# An antibody interface with a DUF2845 protein

The target was a DUF2845 domain-containing protein from *Atopomonas hussainii*, possibly just one domain of it.

Target sequence: MKAIPLSLTLLAGLLMASQAHAMRCGSKLVNEGDLAFEVLERCGEPKSRDIVGYTLSYDQRREFKIEEWIYGPKSGVYYILNFEGTRLHRIETRRKQ

Starting antibody Fv: VH: EVQLQESGAELMKPGASVKISCKATGYDITQRPLEWIKQRPGHSLEWIGEIATRSGIAYYNEKVKGKVTFTADASSNTAYMQLSSLTSEDSAVYYCARNGYNESYWGQGTTLTVSS VL: DIELTQSPATLSVTPGDSVSLSCRASQSIILYLHWYQQKSHESPRLLIKYANKLASGIPSRFSGSGSGTDFTLSINSVETEDFGVYFCQQSAMLPYTFGGGTKLDIK

The predicted pose of the binder on its target:
């Protein structure tokens, strides 16, 4: 047996780990990398919108805001969307207490 | 129904300070950022900044840096803008606003007159 | 800062005419362009969000188009209640900026 099974397991694990959280709004999905206005179009207004900071873009040419939007609860789960400028950077989940 | 009610008109002397209020009804002010906009007579609208009303983090347009301070008070559901060291160039109507996907709520405007 | 250039500065029309108002950005703002109407002694009123999304309660004779740097507000069959000043505003980059406005006068 070649060492390919270990490499395939690691690659599959990386693919599963790289599959970011998604949020479903009706028949539509929201994924990391989506534009802020697309999220609003698919999911409507969040429960809460907050600005958690301001920073420079990677190329240091623009100031942009860091936002946190909270959706839910959806089946007992809150979705916490972190935006960097106009782009959804990360989706996190938190169980409703 | 969301409403933003601003404080009344102000007549001030140069060098003074003033604090304009923006009271929200129909929603919890900590759930959305609040924006402030200036409009001088005969000029366009000027976005002067915003406050994250939950965290208190604010962004100021460079043109007003050092001139204005934004605060918010969750217990009274009210945001404030303080202007300092007033000059005649501060004479304007000041609006507070809350913006969303296809909605926009504006205060009625506060007229500030700074007479020399 | 992103500069928004509106043209024409003033437009005089007869009720029933159809008109187009232009807003041009100094660099791409994608679809982050919004249109407001302001009448004398009133707060601005949202007409269009994100270039082409009609705001709640706005008559369908208003429409928006464009992307990137060139945007248009169209009013089909202008009514007497439509006179006032029209502003475009961008929210793509900080600080947010407004155009200089187009005054719509009823002839």
């Amino acid at each position: 047996m070649k060492a390919i099974p270990l490499s395939l397991t690691l690659l599959a694990g990386l693919l599963m780990a790289s599959q970011a959280h998604a949020m479903r709004c009706g028949s539509k999905l929201v994924n990391e990398g989506d534009l802020a206005f697309e999220v609003l179009e698919r999911c409507g207004e969040p429960k809460s919108r907050d600005i958690v900071g301001y920073t420079l873009s990677y190329d240091q040419r623009r100031e942009f805001k860091i936002e946190e939007w909270i959706y839910g609860p959806k089946s007992g789960v809150y979705y916490i969307l972190n935006f960097e400028g106009t782009r959804l950077h990360r989706i996190e989940t938190r169980r409703k207490q | 129904e969301v409403q933003l009610q601003e404080s009344g008109a102000e007549l001030m002397k140069p060098g003074a300070s003033v604090k304009i209020s923006c009271k929200a009804t129909g929603y919890d002010i900590t759930q959305r950022p609040l924006e402030w906009i200036k409009q001088r007579p005969g000029h366009s609208l000027e976005w002067i900044g915003e406050i994250a009303t939950r965290s208190g983090i604010a962004y100021y347009n460079e043109k007003v840096k050092g001139k204005v301070t934004f605060t918010a008070d969750a217990s009274s559901n009210t945001a404030y803008m303080q202007l300092s060291s007033l000059t005649s160039e501060d004479s304007a109507v000041y609006y507070c606003a809350r913006n969303g996907y296809n909605e926009s709520y504006w205060g009625q405007g506060t007229t500030l007159t700074v007479s020399s | 800062d992103i500069e928004l250039t509106q043209s024409p500065a003033t437009l005089s029309v007869t009720p029933g005419d159809s008109v187009s108002l232009s807003c041009r950005a100094s660099q791409s703002i994608i679809l982050y362009l919004h249109w407001y109407q302001q009448k004398s002694h009133e707060s601005p009123r949202l007409l269009i969000k994100y270039a082409n999304k009609l705001a709640s309660g706005i008559p369908s004779r208003f429409s928006g188009s464009g992307s990137g740097t060139d945007f248009t507000l169209s009013i089909n069959s202008v009514e007497t209640e439509d006179f006032g000043v029209y502003f475009c505003q961008q929210s793509a980059m900080l600080p947010y900026t407004f155009g200089g406005g187009t005054k719509l006068d009823i002839k």

The site ran from a target helix bearing F37, L40 and E41, through a loop at E45, and along a strand from K47 to Y54, with R62 to K65 alongside. Antibody residues are marked HC (heavy chain) or LC (light chain), and numbering is sequential along each chain shown.

All structures and outcomes here were computed, not measured. Each mutant was built on and compared with the baseline, the best design up to that point.

## The HC loops across the helix and strand

The first mutant was HC Y59R/Y101H. HC Y59 had lain against target Y54 and hydrogen-bonded to E63, while HC Y101 touched target L40 and E41. The modelled interface deteriorated. Arginine formed a salt bridge with target E63 and histidine kept the helix contacts, so the contacts do not explain the setback.

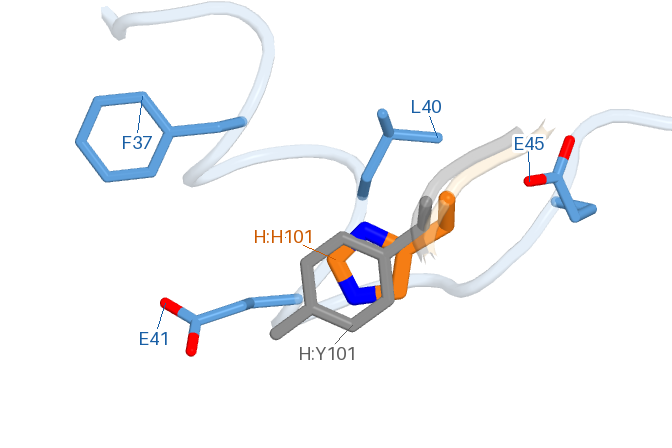
HC Y101H beside target F37, L40, E41 and E45, with the old side chain gray, the new one orange and target residues blue. In every panel, a dashed line is a polar contact in that particular model; some don't hold up in repeat predictions, and the text doesn't count them.

HC R54T/Y101W replaced an arginine paired with target D50 and E68, along with the same helix-facing tyrosine. The pair was expected to make little difference. Threonine hydrogen-bonded to target D50 and tryptophan reached F37, perhaps offsetting the loss of the arginine's salt bridges and the one between LC K53 and target E41.

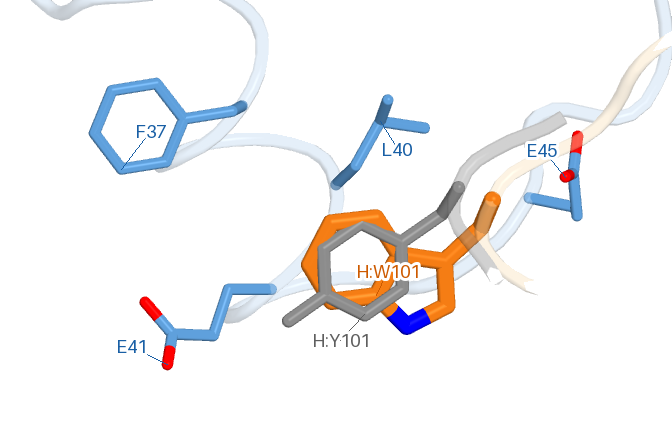
HC Y101W with target F37, L40, E41 and E45.

In HC I57F with LC M93Q, the isoleucine had rested on target V52 and Y54, and the methionine on target R62. The modelled interface held steady. Phenylalanine kept only the V52 contact and glutamine still met R62, suggesting some latitude at both positions.

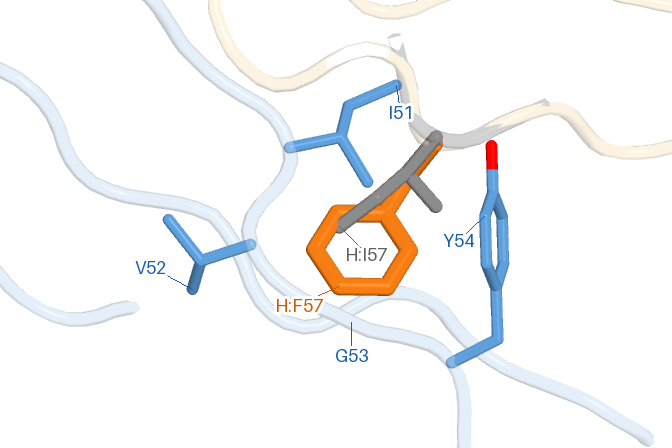
HC I57F with target I51, V52, G53 and Y54.

## CDR-H2 and the target strand

HC E50Y/S55W changed a glutamate that hydrogen-bonded to target Y54 and formed a salt bridge with K65, plus a serine bonded to the backbone of target I51. This was expected to hurt badly, and the antibody could no longer be placed reliably. Either ring may have crowded the strand, and tyrosine could not supply the charge that complemented target K65.

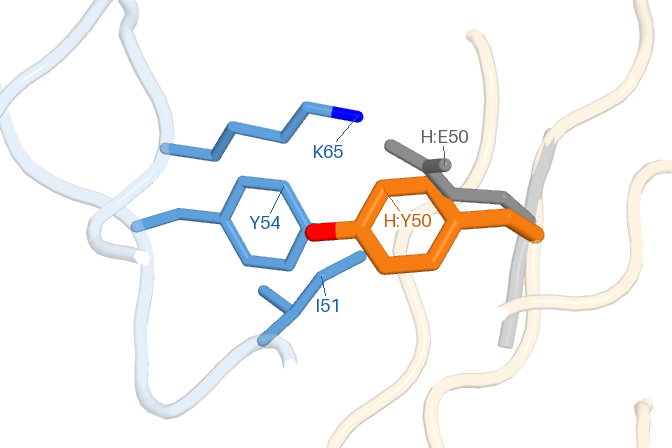
HC E50Y, overlaid on the earlier design's pose, with target I51, Y54 and K65.

HC A52S/S55N changed that serine again, together with an alanine touching target I51. The modelled interface improved, and this mutant became the baseline. Both new side chains hydrogen-bonded to target D50 while preserving the old contacts with I51. Small hydrogen-bond donors plausibly suited a carboxylate this close to the loop, though neither mutation was tested alone.

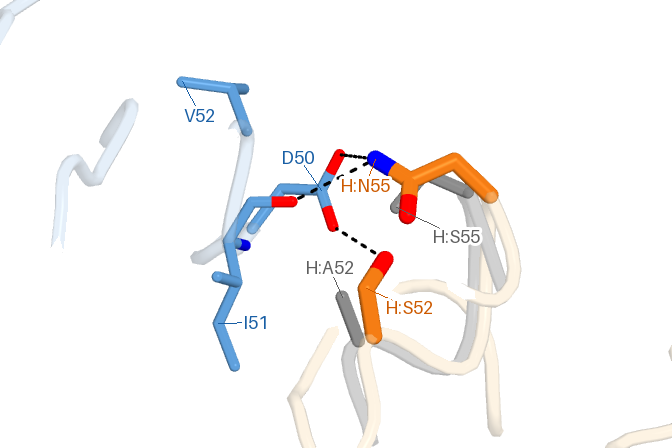
HC A52S/S55N with target D50, I51 and V52.

Next came HC Q31H/I57E. The glutamine had touched target S48 and made a backbone hydrogen bond with R49, and the isoleucine now covered target V52, G53 and Y54. The combination was expected to hurt. Histidine kept the backbone bond, but glutamate only grazed the strand, and HC E50 lost its hydrogen bond to target Y54. A carboxylate was probably a poor substitute on this largely nonpolar surface.

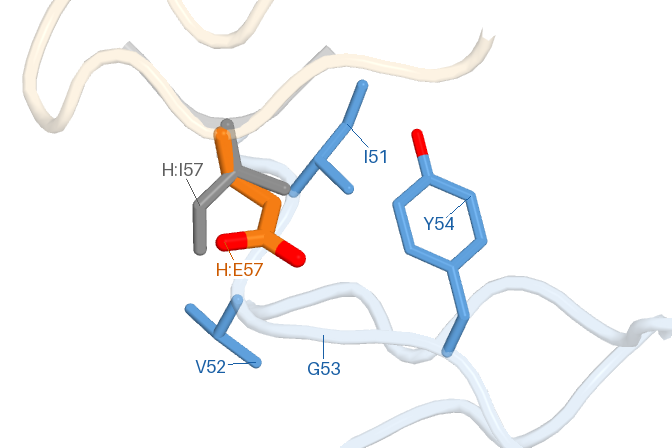
HC I57E with target I51, V52, G53 and Y54.

## CDR-H1 and the LC loops

HC R32Y was combined with LC L31K. The arginine had formed a salt bridge with target E45 and hydrogen bonds to the backbone of P46 and K47, while the leucine touched target F37. The changes were expected to help, and both were carried forward.

Tyrosine gave up the salt bridge but kept the backbone bonds and lay along target K47, S48 and R49. Lysine still touched F37. New hydrogen bonds also joined HC Q31 to target K47 and HC N99 to target R49. A closer fit along the strand may explain the gain, but the credit belongs to the pair.

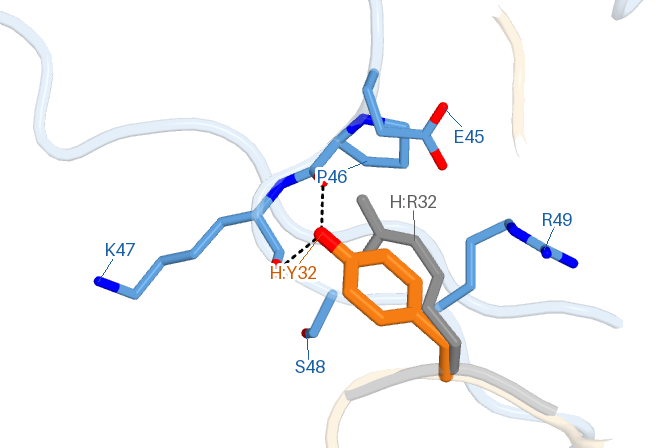
HC R32Y with target E45, P46, K47, S48 and R49.

HC Y32I with LC L94R altered that new tyrosine and a leucine nestled against target Y54, E63 and F64. The modelled interface deteriorated sharply, leaving no trustworthy binding arrangement. Isoleucine may have been too short to follow the strand, or arginine too long and charged for an aromatic patch beside target K65.

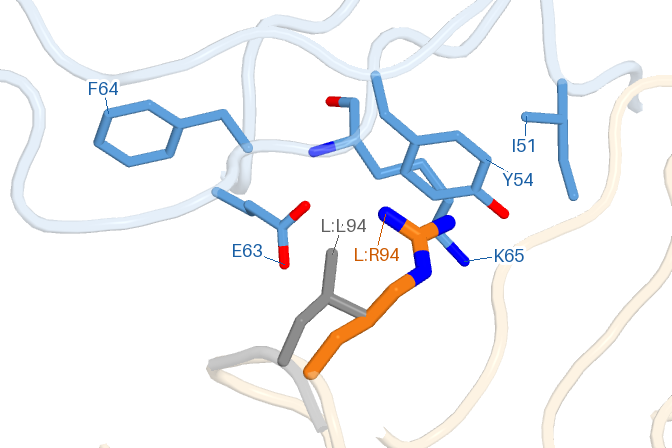
LC L94R, overlaid on the earlier design's pose, with target I51, Y54, E63, F64 and K65.

HC Y32F with LC M93G removed the hydroxyl bonded to the target backbone and the side chain touching target R62. Little changed in the prediction. Phenylalanine still lay along target K47 to R49 without those hydrogen bonds, and glycine made no lasting contact. Both the hydroxyl and the methionine therefore appeared dispensable.

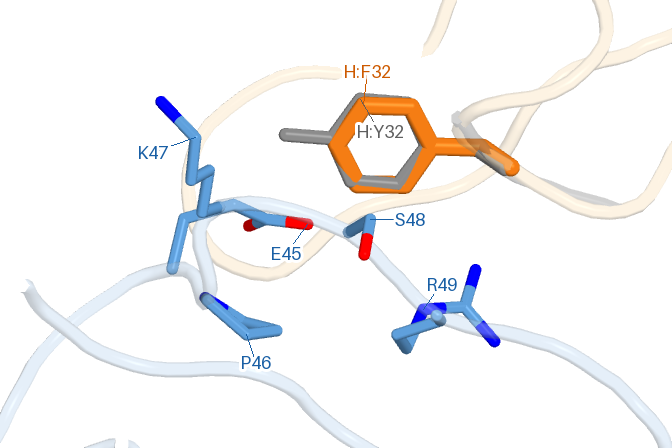
HC Y32F with target E45, P46, K47, S48 and R49.

HC Q31F/R54K exchanged a glutamine bonded to the backbone of target K47 and R49, and an arginine that now simply touched target D50. The expected effect was neutral. Phenylalanine lost the K47 bond but met S48 and kept the R49 bond, which uses only main-chain atoms. Lysine preserved the positive charge beside target D50.

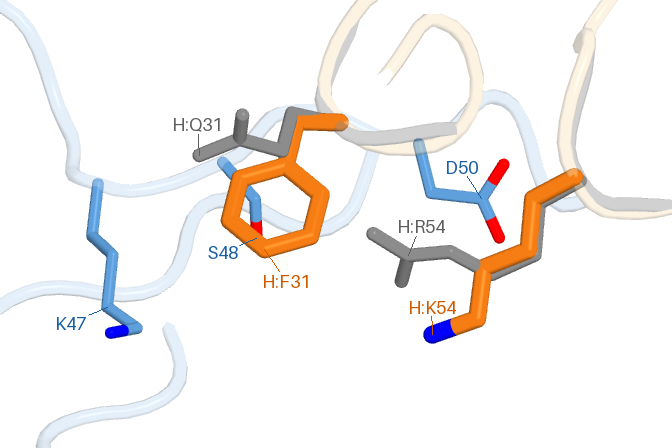
HC Q31F/R54K with target K47, S48 and D50.

## The fringe of the HC and the target helix

HC I51V/G100N involved residues that only brushed the target, at its own I51 and at E45 respectively. The modelled interface stayed much as it was. Valine remained peripheral, while asparagine touched target E45 and hydrogen-bonded to R49. That bond may merely have repaid the cost of stripping water from polar groups.

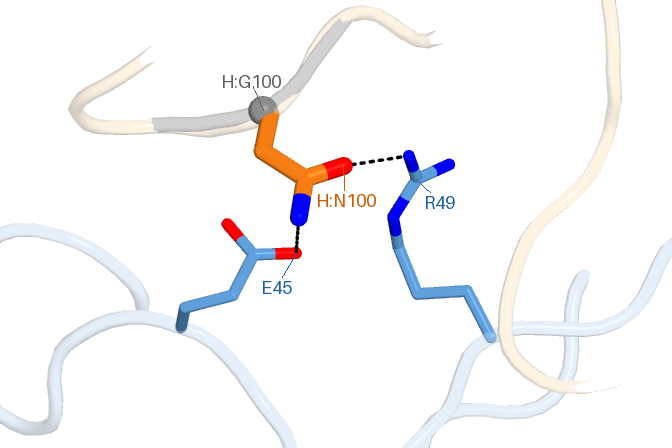
HC G100N with target E45 and R49.

HC I51W with LC Y32S changed the same peripheral isoleucine and a tyrosine that touched target F37 and T86 and bonded to the backbone of A36. Together they were expected to hurt. Tryptophan gained nothing, serine kept only a faint contact with target T86, and HC E50 lost its bond to target Y54. Uncovering the helix was a likely cause, though tryptophan may also have disturbed CDR-H2.

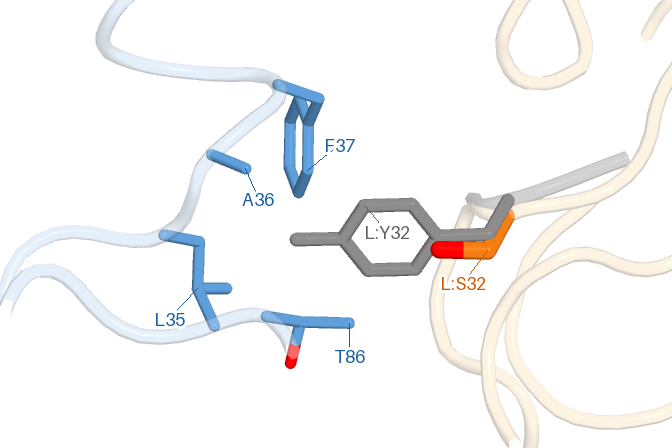
LC Y32S with target L35, A36, F37 and T86.

## Around target E45 and R49

HC Y32E/Y101N replaced the ring along target K47 to R49 and the ring against target L40. The modelled interface deteriorated. Asparagine kept the L40 contact and added a hydrogen bond to target E45. Glutamate formed a salt bridge with target R49 but sat near the like-charged E45, and HC Q31 lost its bonds to the strand. The new ion pair apparently could not make up for the poorer fit.

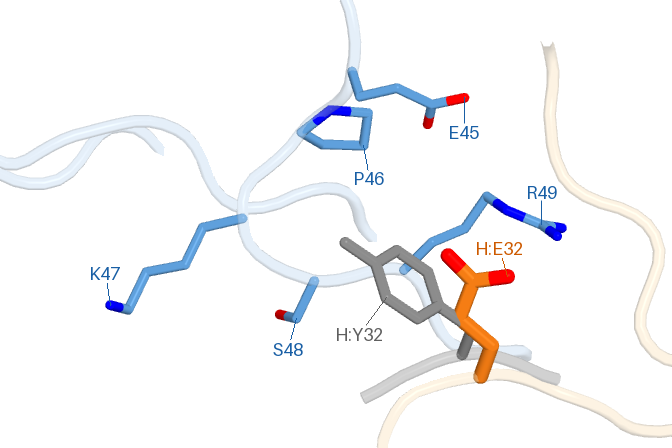
HC Y32E with target E45, P46, K47, S48 and R49.

HC Y32D/G100F changed the strand-facing tyrosine and the glycine skimming target E45. This was expected to hurt. Aspartate paired with target R49, and phenylalanine touched L40, E45, P46, R49 and W69, yet HC Q31 again lost its backbone bonds, and HC E103 came near target E45. The recurring loss suggests that an acid at HC 32 unsettled the strand pairing, although the bulky phenylalanine could have contributed.

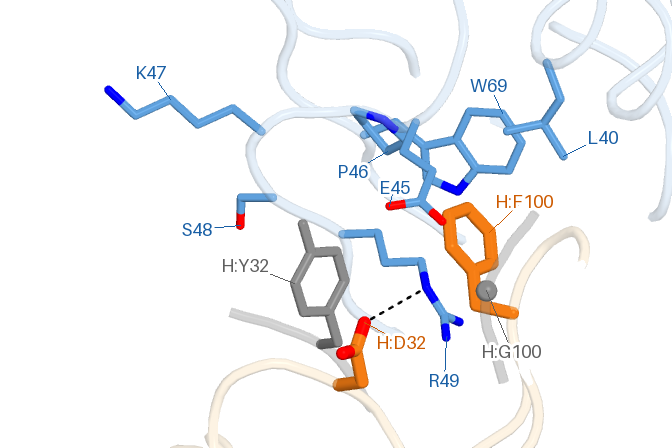
HC Y32D/G100F with target L40, E45, P46, K47, S48, R49 and W69.

## The patch around target Y54

LC K31F/L94R swapped the lysine on target F37 and the leucine against target Y54, E63 and F64. The modelled interface deteriorated severely, and no dependable pose emerged. LC L94R had now accompanied this result with different partners, making it the leading suspect, although it was never isolated.

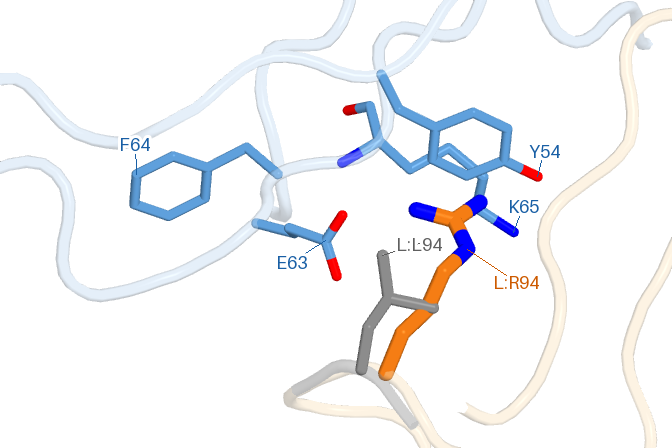
LC L94R, overlaid on the earlier design's pose, with target Y54, E63, F64 and K65.

HC G100T with LC L94N changed the glycine near target E45 and the same leucine. The pair was expected to hurt. Threonine touched target E45, but asparagine made only glancing contact with Y54 and K65, and HC Y32 let go of target K47. Since asparagine is close to leucine in size, the patch may have needed nonpolar character as well as shape.

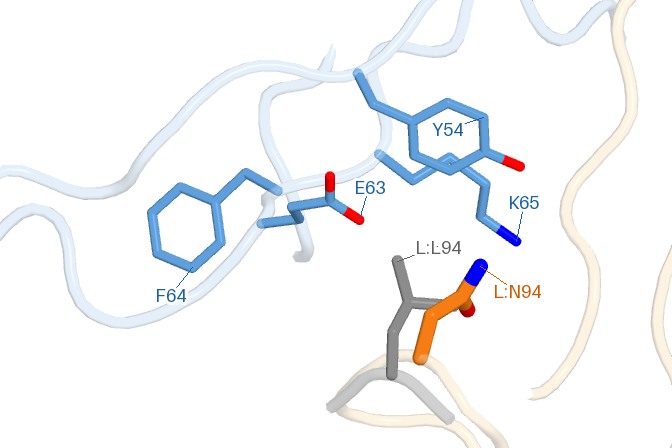
LC L94N with target Y54, E63, F64 and K65.

HC Y59I/Y101N replaced the tyrosine spanning target Y54 and E63 and the one on target L40. The modelled interface deteriorated greatly. Asparagine kept the old contacts, whereas isoleucine lost target E63 and touched I51, Y54 and K65. HC E50 now lay near the like-charged target E67, and CDR-H1 lost its hold on target K47. The antibody may have shifted, though both positions had only been changed in pairs, leaving the blame uncertain.

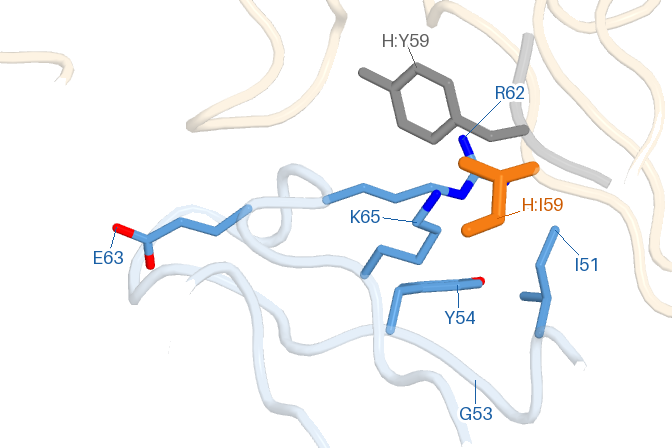
HC Y59I with target I51, G53, Y54, R62, E63 and K65.

## CDR-H1 and the strand backbone

HC Q31L/Y32R changed the glutamine bonded to target K47 and R49 and returned the neighboring tyrosine, which lay along that strand, to arginine. It was expected neither to help nor to hurt. Leucine kept the backbone bond with target R49. Arginine regained the E45 salt bridge and bonded to P46 and K47, while HC N55 and N99 each lost a hydrogen bond. This cautions against crediting the earlier gain to tyrosine alone.

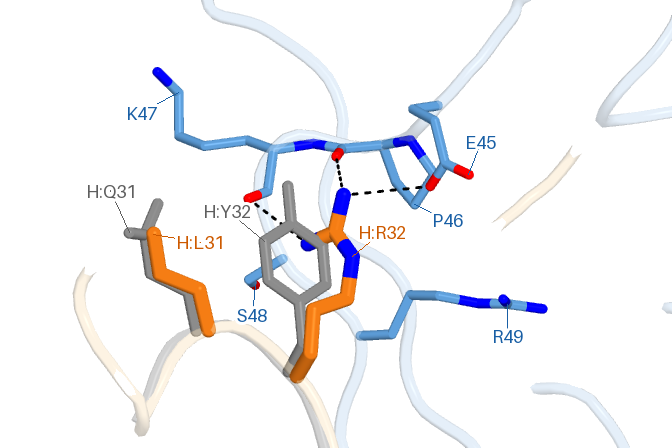
HC Q31L/Y32R with target E45, P46, K47, S48 and R49.

## What the target asks of a binder

The best design carried HC R32Y/A52S/S55N and LC L31K. Its modelled interface was greatly improved over the start and was predicted with confidence.

Best design: VH: EVQLQESGAELMKPGASVKISCKATGYDITQYPLEWIKQRPGHSLEWIGEISTRNGIAYYNEKVKGKVTFTADASSNTAYMQLSSLTSEDSAVYYCARNGYNESYWGQGTTLTVSS VL: DIELTQSPATLSVTPGDSVSLSCRASQSIIKYLHWYQQKSHESPRLLIKYANKLASGIPSRFSGSGSGTDFTLSINSVETEDFGVYFCQQSAMLPYTFGGGTKLDIK

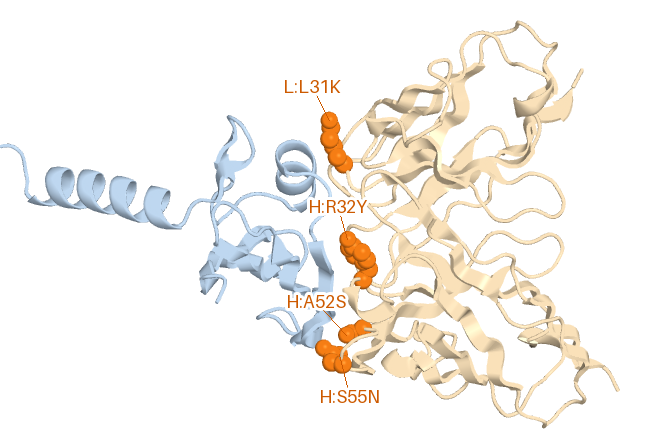
The whole complex, with the target pale blue, the antibody pale orange and side chains that differ from the start as orange spheres.

The predictions favored a close fit along the target strand. That meant keeping the backbone bond between HC 31 and target R49, placing an aromatic ring or arginine at HC 32, and offering small hydrogen-bond donors to target D50 from HC 52 and 55.

Around target Y54, they favored leucine at LC 94, tyrosine at HC 59, a hydrophobic residue at HC 57 and glutamate at HC 50 facing target K65. At the helix, they favored tyrosine at LC 32 and a large aromatic at HC 101. The side chains at HC 31, HC 54 and LC 93 had more freedom.

Because every mutant carried paired mutations, the things to avoid are inferences: acids at HC 32 or 57, polar or charged residues at LC 94, bulky rings at HC 50 and 55 together, and shrinking HC 59 or LC 32. In these models, a new salt bridge or wider contact did not pay off when the existing fit to the strand was lost.